Scientist: Which surface does this minibinder cover on the DUF4440 domain-containing protein from Candidatus Melainabacteria bacterium?

Target: MDTTTVQYEIQVLEDKLVEAELRPDPNFFQTYLDDNAIMVNEGNAAMMKDKVVAAHQPGAGPKFTRVEMFDMQIIDHGTAAVVVCNGEYEMPGKTHKLKFTRTWVKKPEGWRIVSGTVA

Starting binder: SDELLARLEAVYNDPAIPDFLKFWVQFFIRAYLEGEEEGEEGEEGEEADRELAAAFDEWLANAPPEYREDLRRALGQ

Modelled complex:
Amino acid sequence: MDTTTVQYEIQVLEDKLVEAELRPDPNFFQTYLDDNAIMVNEGNAAMMKDKVVAAHQPGAGPKFTRVEMFDMQIIDHGTAAVVVCNGEYEMPGKTHKLKFTRTWVKKPEGWRIVSGTVA
Amino acid sequence: SDELLARLEAVYNDPAIPDFLKFWVQFFIRAYLEGEEEGEEGEEGEEADRELAAAFDEWLANAPPEYREDLRRALGQ
Repeated sequence: MDTTTVQYEIQVLEDKLVEAELRPDPNFFQTYLDDNAIMVNEGNAAMMKDKVVAAHQPGAGPKFTRVEMFDMQIIDHGTAAVVVCNGEYEMPGKTHKLKFTRTWVKKPEGWRIVSGTVA
Repeated sequence: SDELLARLEAVYNDPAIPDFLKFWVQFFIRAYLEGEEEGEEGEEGEEADRELAAAFDEWLANAPPEYREDLRRALGQ
């Protein structure tokens, strides 16, 4: 199967997201989260963009030694794309395994994440 | 150990701790529970728990300054 332009563009952004989780890099989230983005994590209140950016400031989260996303599916909807993947976040002595969804929407300024879930 | 989980839950359940920090505390809780579920026991399990506890202590030490007092209070310190 040939990769669509949308799938290629979103894969590039998803690779940048992995790096932004690892460093961490709050500027990625400041840029690529839509102003009305909402993130839902099991057991926690939903977070809007400002809280997601805050969560990625240096020192807000644990120091990860590795962040990896795999089994990624990028479903092309034209001006939107849905991503489903598995993730592994490694801390000293422990690896945490997660499942993600993210919805990207193409805005005049480029692709933006409008929602996501973590499980 | 039960001490680590108790500390994690104390922070997670404290209403003064903001949700974005609780998001990260959940990472520690899930990492601990995943280790228990996979049957990490004996010296290997104790070492993994010790390393996770050290990672949590490092996280507490490096938390954003405006929340450090709340975190200490949640832990009864």

Colleague: Its second helix lies across target loop and helix residues and a hydrophobic patch including P62, F64, Y89, M91 and L98, with K94 and H96 nearby. All structures and binding outcomes here are computed rather than measured. Each variant is compared with the baseline, the best design so far.

Scientist: Binder E34 hydrogen-bonds to target H96. Evaluate E34->N: better, worse or equivalent?

Colleague: Predicted equivalent, so the baseline stays. Asparagine loses that bond and only grazes target K94, suggesting the bond is dispensable here.

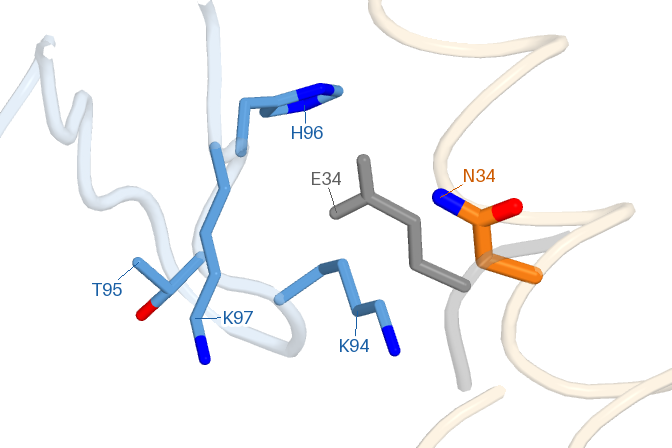
E34->N near target K94, H96 and K97, with the old side chain gray, the new orange and target residues blue. In every panel, a dashed line is a polar contact in that particular model; only those that persist from model to model count as bonds in the text.

Scientist: Binder F20 rests against target K51, A54 and A55. Say we introduce F20->N: gain, loss or no real change?

Colleague: No real change is predicted. Asparagine keeps those neighbors, although binder L21 and W24 lose target A60. The ring seems unnecessary.

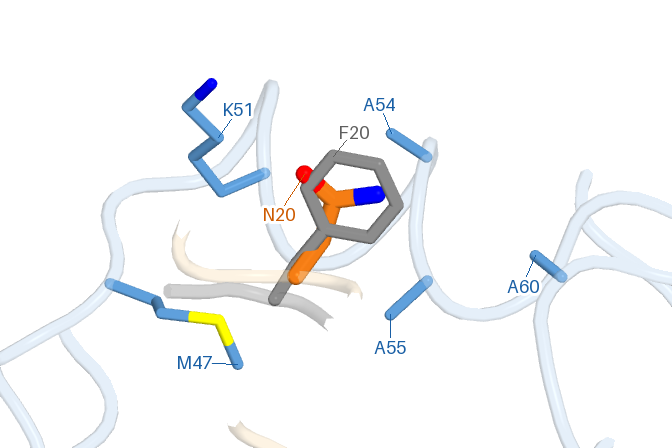
F20->N near target K51, A54 and A55.

Scientist: E40, in a binder loop, forms a salt bridge with target K94. Should E40->D bind worse?

Colleague: No, it should bind about the same. The shorter acid loses the bridge, but binder D49 forms one with that lysine, perhaps compensating.

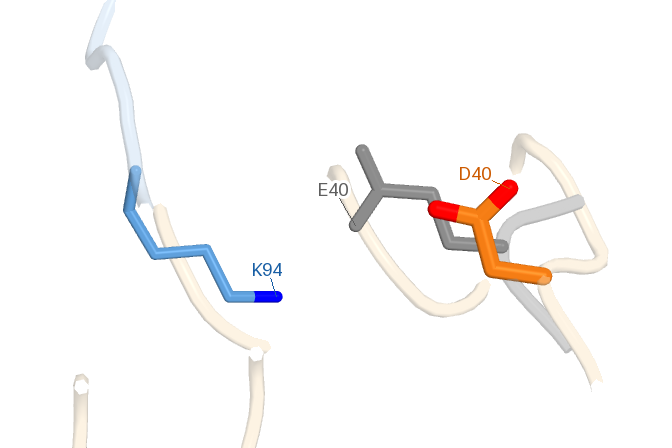
E40->D near target K94.

Scientist: Is F20->K with E34->F harmful or helpful? The originals touch the target's K51, A54 and A55, and H96, respectively.

Colleague: Very harmful to predicted binding. The lysine loses target K51, while the phenylalanine meets K97, L98 and K99. The binder shifts and its Y12 loses hydrogen bonds to target G43 and N44, which may explain the drop.

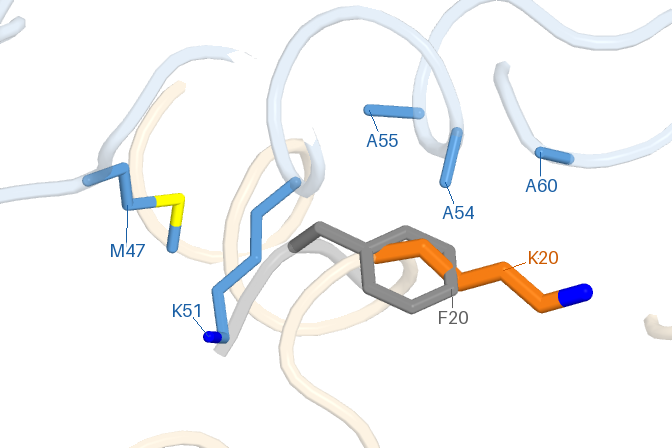
F20->K near target K51, A54 and A55.

Scientist: Y32, on the binder's second helix, makes no lasting target contact. Is Y32->L better, worse or equivalent?

Colleague: Predicted better, and it becomes the baseline. Leucine only brushes target K94, but binder A48 now packs against that lysine and D49 forms a salt bridge with it. The smaller side chain may let the third helix settle closer.

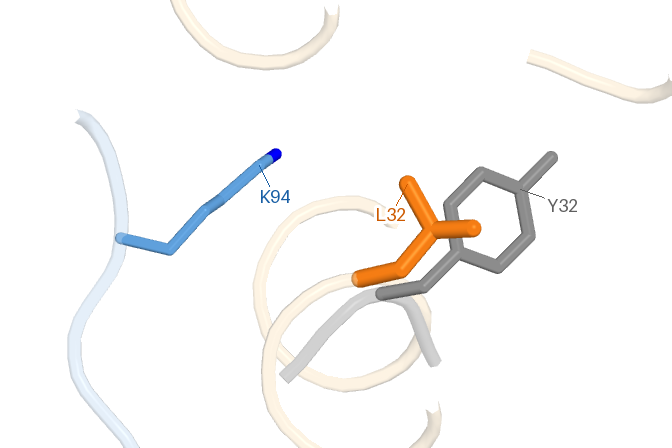
Y32->L near target K94.

Scientist: Binder W24 hydrogen-bonds to target A55's backbone and contacts A60, G61, P62 and F64, while binder D49 holds that new bridge. With W24->M and D49->A, gain, loss or no change?

Colleague: A large predicted loss, with no reliable placement of the binder. Methionine lacks the broad ring and its hydrogen-bond donor, a plausible cause, though removing the acid may contribute.

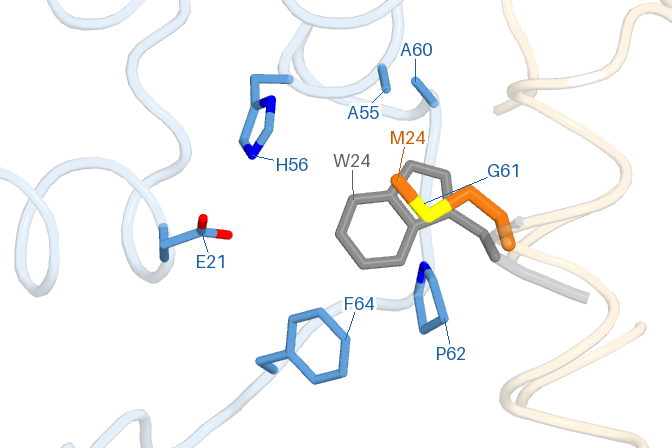
W24->M near target A55, P62 and F64.

Scientist: Binder F27 contacts target F64, Y89, H96 and L98; binder F28 covers target P62 and M91. Should F27->A with F28->N bind worse?

Colleague: Yes, it is predicted far worse, without a dependable bound arrangement. Small or polar replacements probably leave the hydrophobic patch uncovered, but their effects cannot be separated.

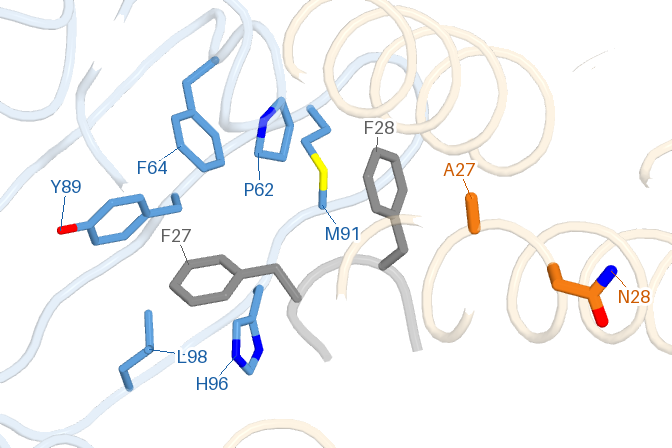
F27->A and F28->N, overlaid on the earlier pose, near target P62, F64, Y89 and M91.

Scientist: Binder F23 lies against target N41 and M47; binder Q26 hydrogen-bonds to target N41, N44 and the E42 backbone. Is F23->Y with Q26->N harmful or helpful?

Colleague: Helpful in the prediction, so both join the baseline. Tyrosine keeps the packing, while asparagine gives up those bonds and just skims target E42. A hydroxyl may suit this polar edge, but the contacts do not explain the gain.

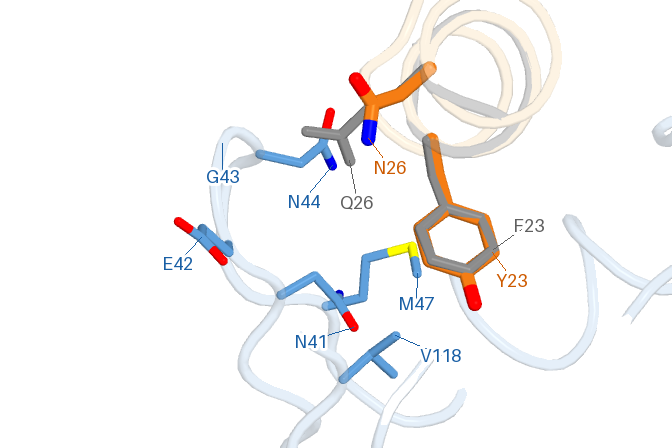
F23->Y and Q26->N near target N41, E42, N44 and M47.

Scientist: Binder F20 still touches target K51, A54 and A55, and binder E34 now bonds to target H96 and the K97 backbone. Evaluate F20->Y with E34->D: better, worse or equivalent?

Colleague: Predicted far worse. Tyrosine keeps the same partners, but aspartate holds only target H96. Shorter reach may matter, yet asparagine is tolerated there in the starting design, so the cause is unclear.

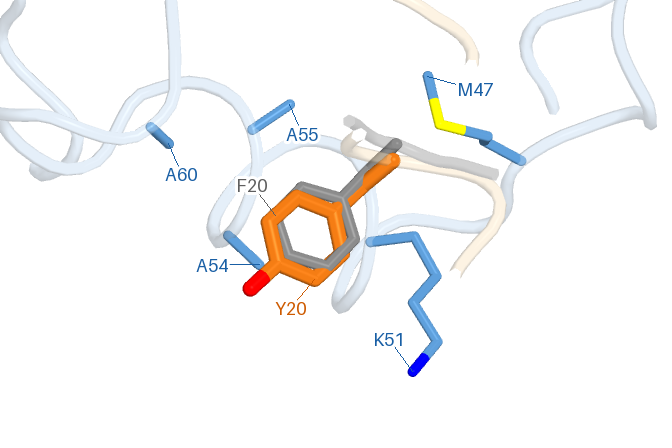
F20->Y near target K51, A54 and A55.

Scientist: Binder A31 and third-helix L52 both touch target K94, and the leucine also meets M91. Say we make A31->W and L52->S: gain, loss or no change?

Colleague: A large loss in computed binding. Tryptophan reaches target M91, K94 and H96, serine makes no stable contact, and binder W24 loses packing against target A55 and H56. Crowding, lost hydrophobic support or both could be responsible.

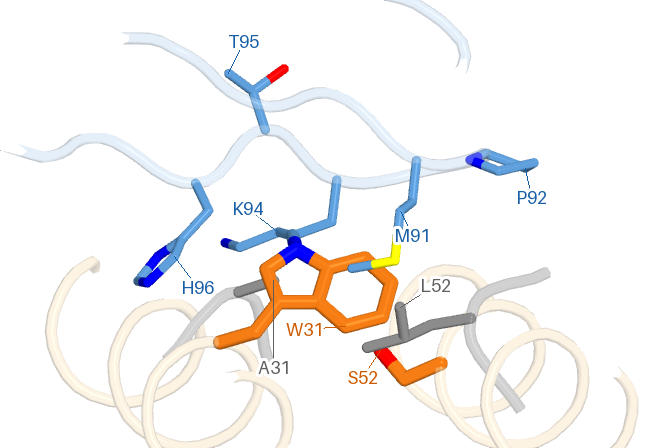
A31->W and L52->S near target M91, K94 and H96.

Scientist: Y12, on the binder's first helix, bonds to target G43's backbone; binder A48 touches target G93 and K94. Should Y12->H with A48->V bind worse?

Colleague: Yes, weaker binding is expected. Histidine keeps the bond and adds one to target N44, but valine scarcely reaches K94, and binder F27 loses target L98. Branched valine may fit the third helix poorly, though it is not tested alone.

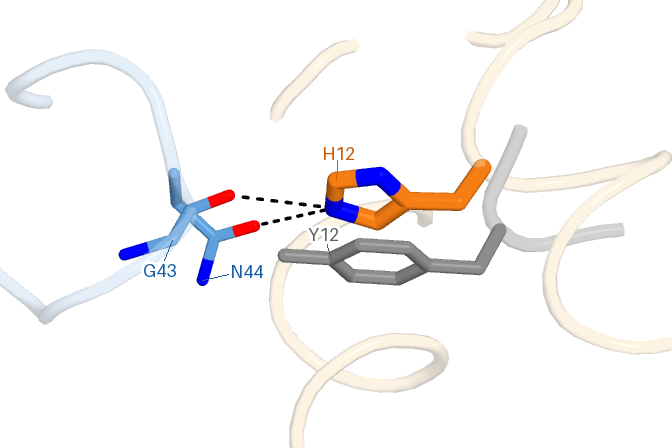
Y12->H near target G43 and N44.

Scientist: Binder Y23 contacts target N41 and M47, and binder E34 bonds to target H96 and K97. Is Y23->F with E34->L harmful or helpful?

Colleague: Predicted harmful. Phenylalanine keeps its packing and adds target N44, but leucine cannot make glutamate's hydrogen bonds, and binder E38 loses its salt bridge to target K97. That polar network may matter more in this baseline than at the start.

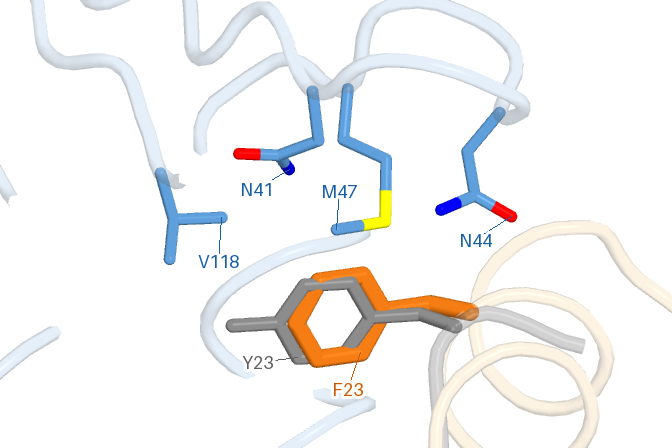
Y23->F near target N41, N44 and M47.

Scientist: Binder Y23 has those same partners, and binder W24 nestles among target A55, H56 and the loop around P62. Evaluate Y23->L with W24->S: better, worse or equivalent?

Colleague: Worse, as modelled. Leucine trades target M47 for N44. Serine bonds to the target's A60 backbone and touches P62, but is probably too small to fill the tryptophan's space.

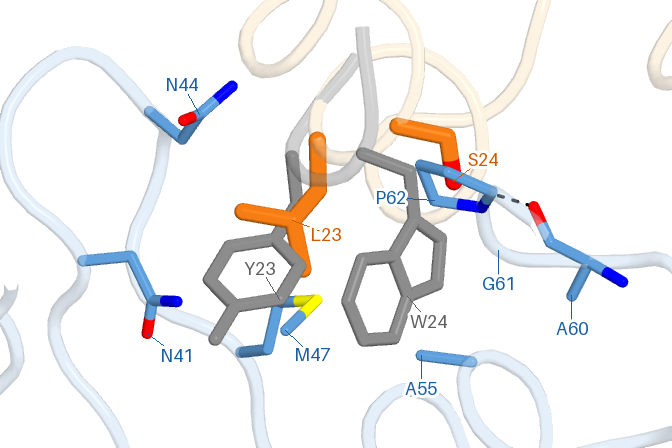
Y23->L and W24->S near target N41, M47, A60 and P62.

Scientist: L8, on the binder's first helix, has no persistent target contact; binder L52 touches target M91 and K94. With L8->F and L52->F, gain, loss or no change?

Colleague: A predicted gain, and both are carried forward. F52 keeps the same partners, F8 stays off the target, and binder A31 switches from target K94 to H96. The rings may improve packing at the interface or within the binder; neither earns sole credit.

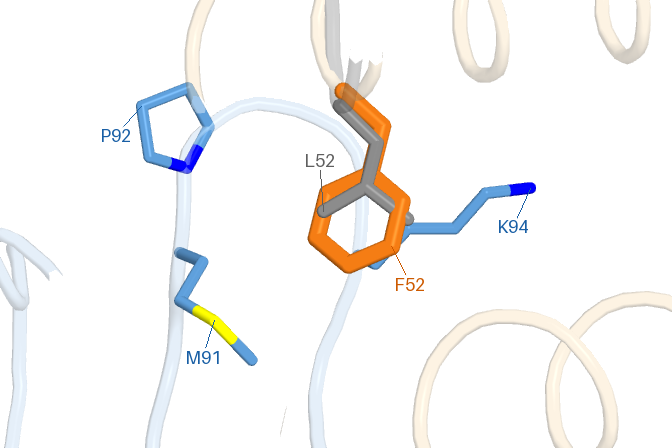
L52->F near target M91, P92 and K94.

Scientist: Binder F20 now touches target A54 and A55; third-helix W59 bonds to target A60's backbone and lies against G61. Should F20->L with W59->Q bind worse?

Colleague: Yes, far worse in the prediction. Both replacements preserve those contacts, leaving the size of the drop unexplained. Binder Y12 loses its bond to target N44 and binder L21 leaves target A60, so the rings may help position their neighbors.

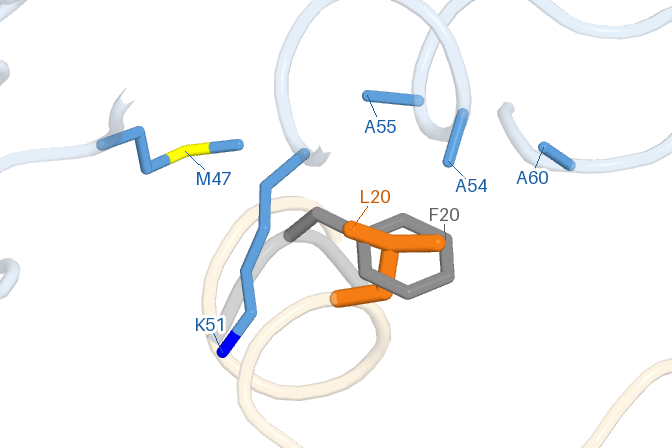
F20->L near target K51, A54 and A55.

Scientist: Binder Y12 now bonds to target G43 and N44; third-helix N62 grazes target G59. Is Y12->K with N62->D harmful or helpful?

Colleague: Neither; predicted binding is about level, so the baseline stays. Lysine keeps only the G43 bond, while aspartate forms a salt bridge with target K63. The changes may offset each other.

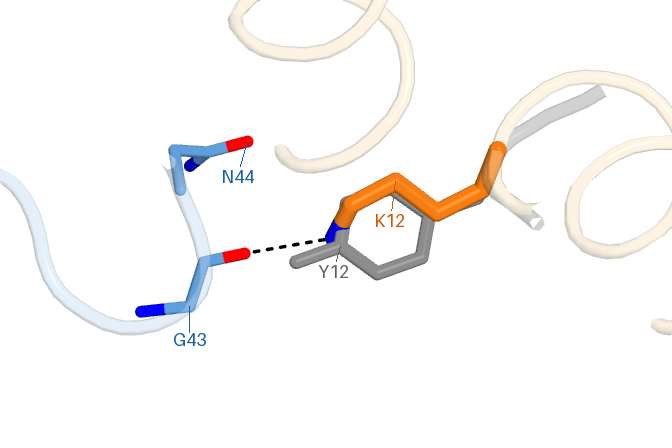
Y12->K near target G43 and N44.

Scientist: Binder L32 lightly touches target K94. Is L32->V better, worse or equivalent?

Colleague: Predicted equivalent, so leucine stays. Valine packs against that lysine, and binder A31 returns to it from target H96. Either modest aliphatic side chain seems to fit.

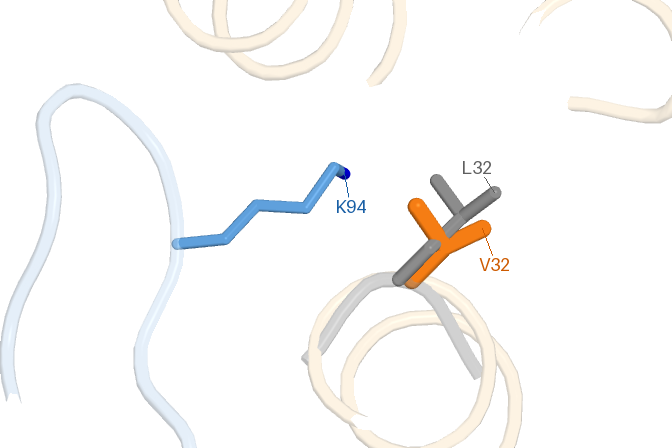
L32->V near target K94.

Scientist: Which design is best overall?

Colleague: The one carrying L8->F, F23->Y, Q26->N, Y32->L and L52->F. It is predicted to bind far better than the start, with a confidently modelled interface.

Final binder: SDELLARFEAVYNDPAIPDFLKYWVNFFIRALLEGEEEGEEGEEGEEADREFAAAFDEWLANAPPEYREDLRRALGQ

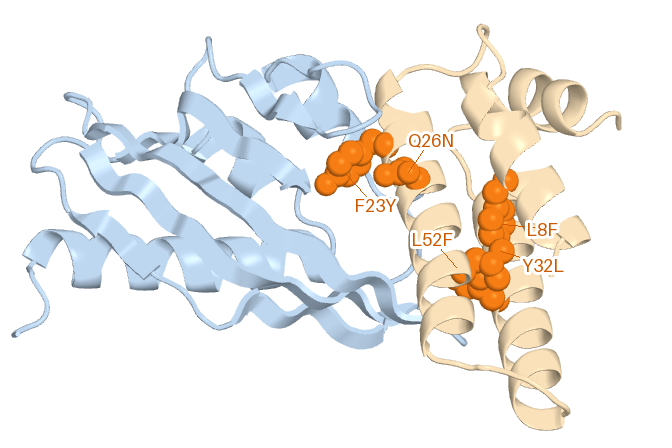
The final complex, with the target pale blue, the binder pale orange and side chains that differ from the start as orange spheres.

Scientist: What does this target want from a binder?

Colleague: The predictions favor an aromatic center, with binder W24 against target A55, P62 and F64, and binder F27 and F28 across the hydrophobic patch. Around it, they favor binder Y23 by target N41 and M47, together with binder N26; binder F52 by target M91, together with binder F8; and binder W59 at target A60. Much of this rests on paired mutations, so individual contributions remain uncertain.

Near target K94, H96 and K97, they favor small residues at binder positions 31 and 48, a modest aliphatic at 32, and acids within reach of the lysines. They argue against shrinking the central rings, adding bulk at 31 while stripping 52, or making 34 hydrophobic, although each of those tests also involves paired mutations. An extra hydrogen bond or salt bridge does not guarantee better predicted binding.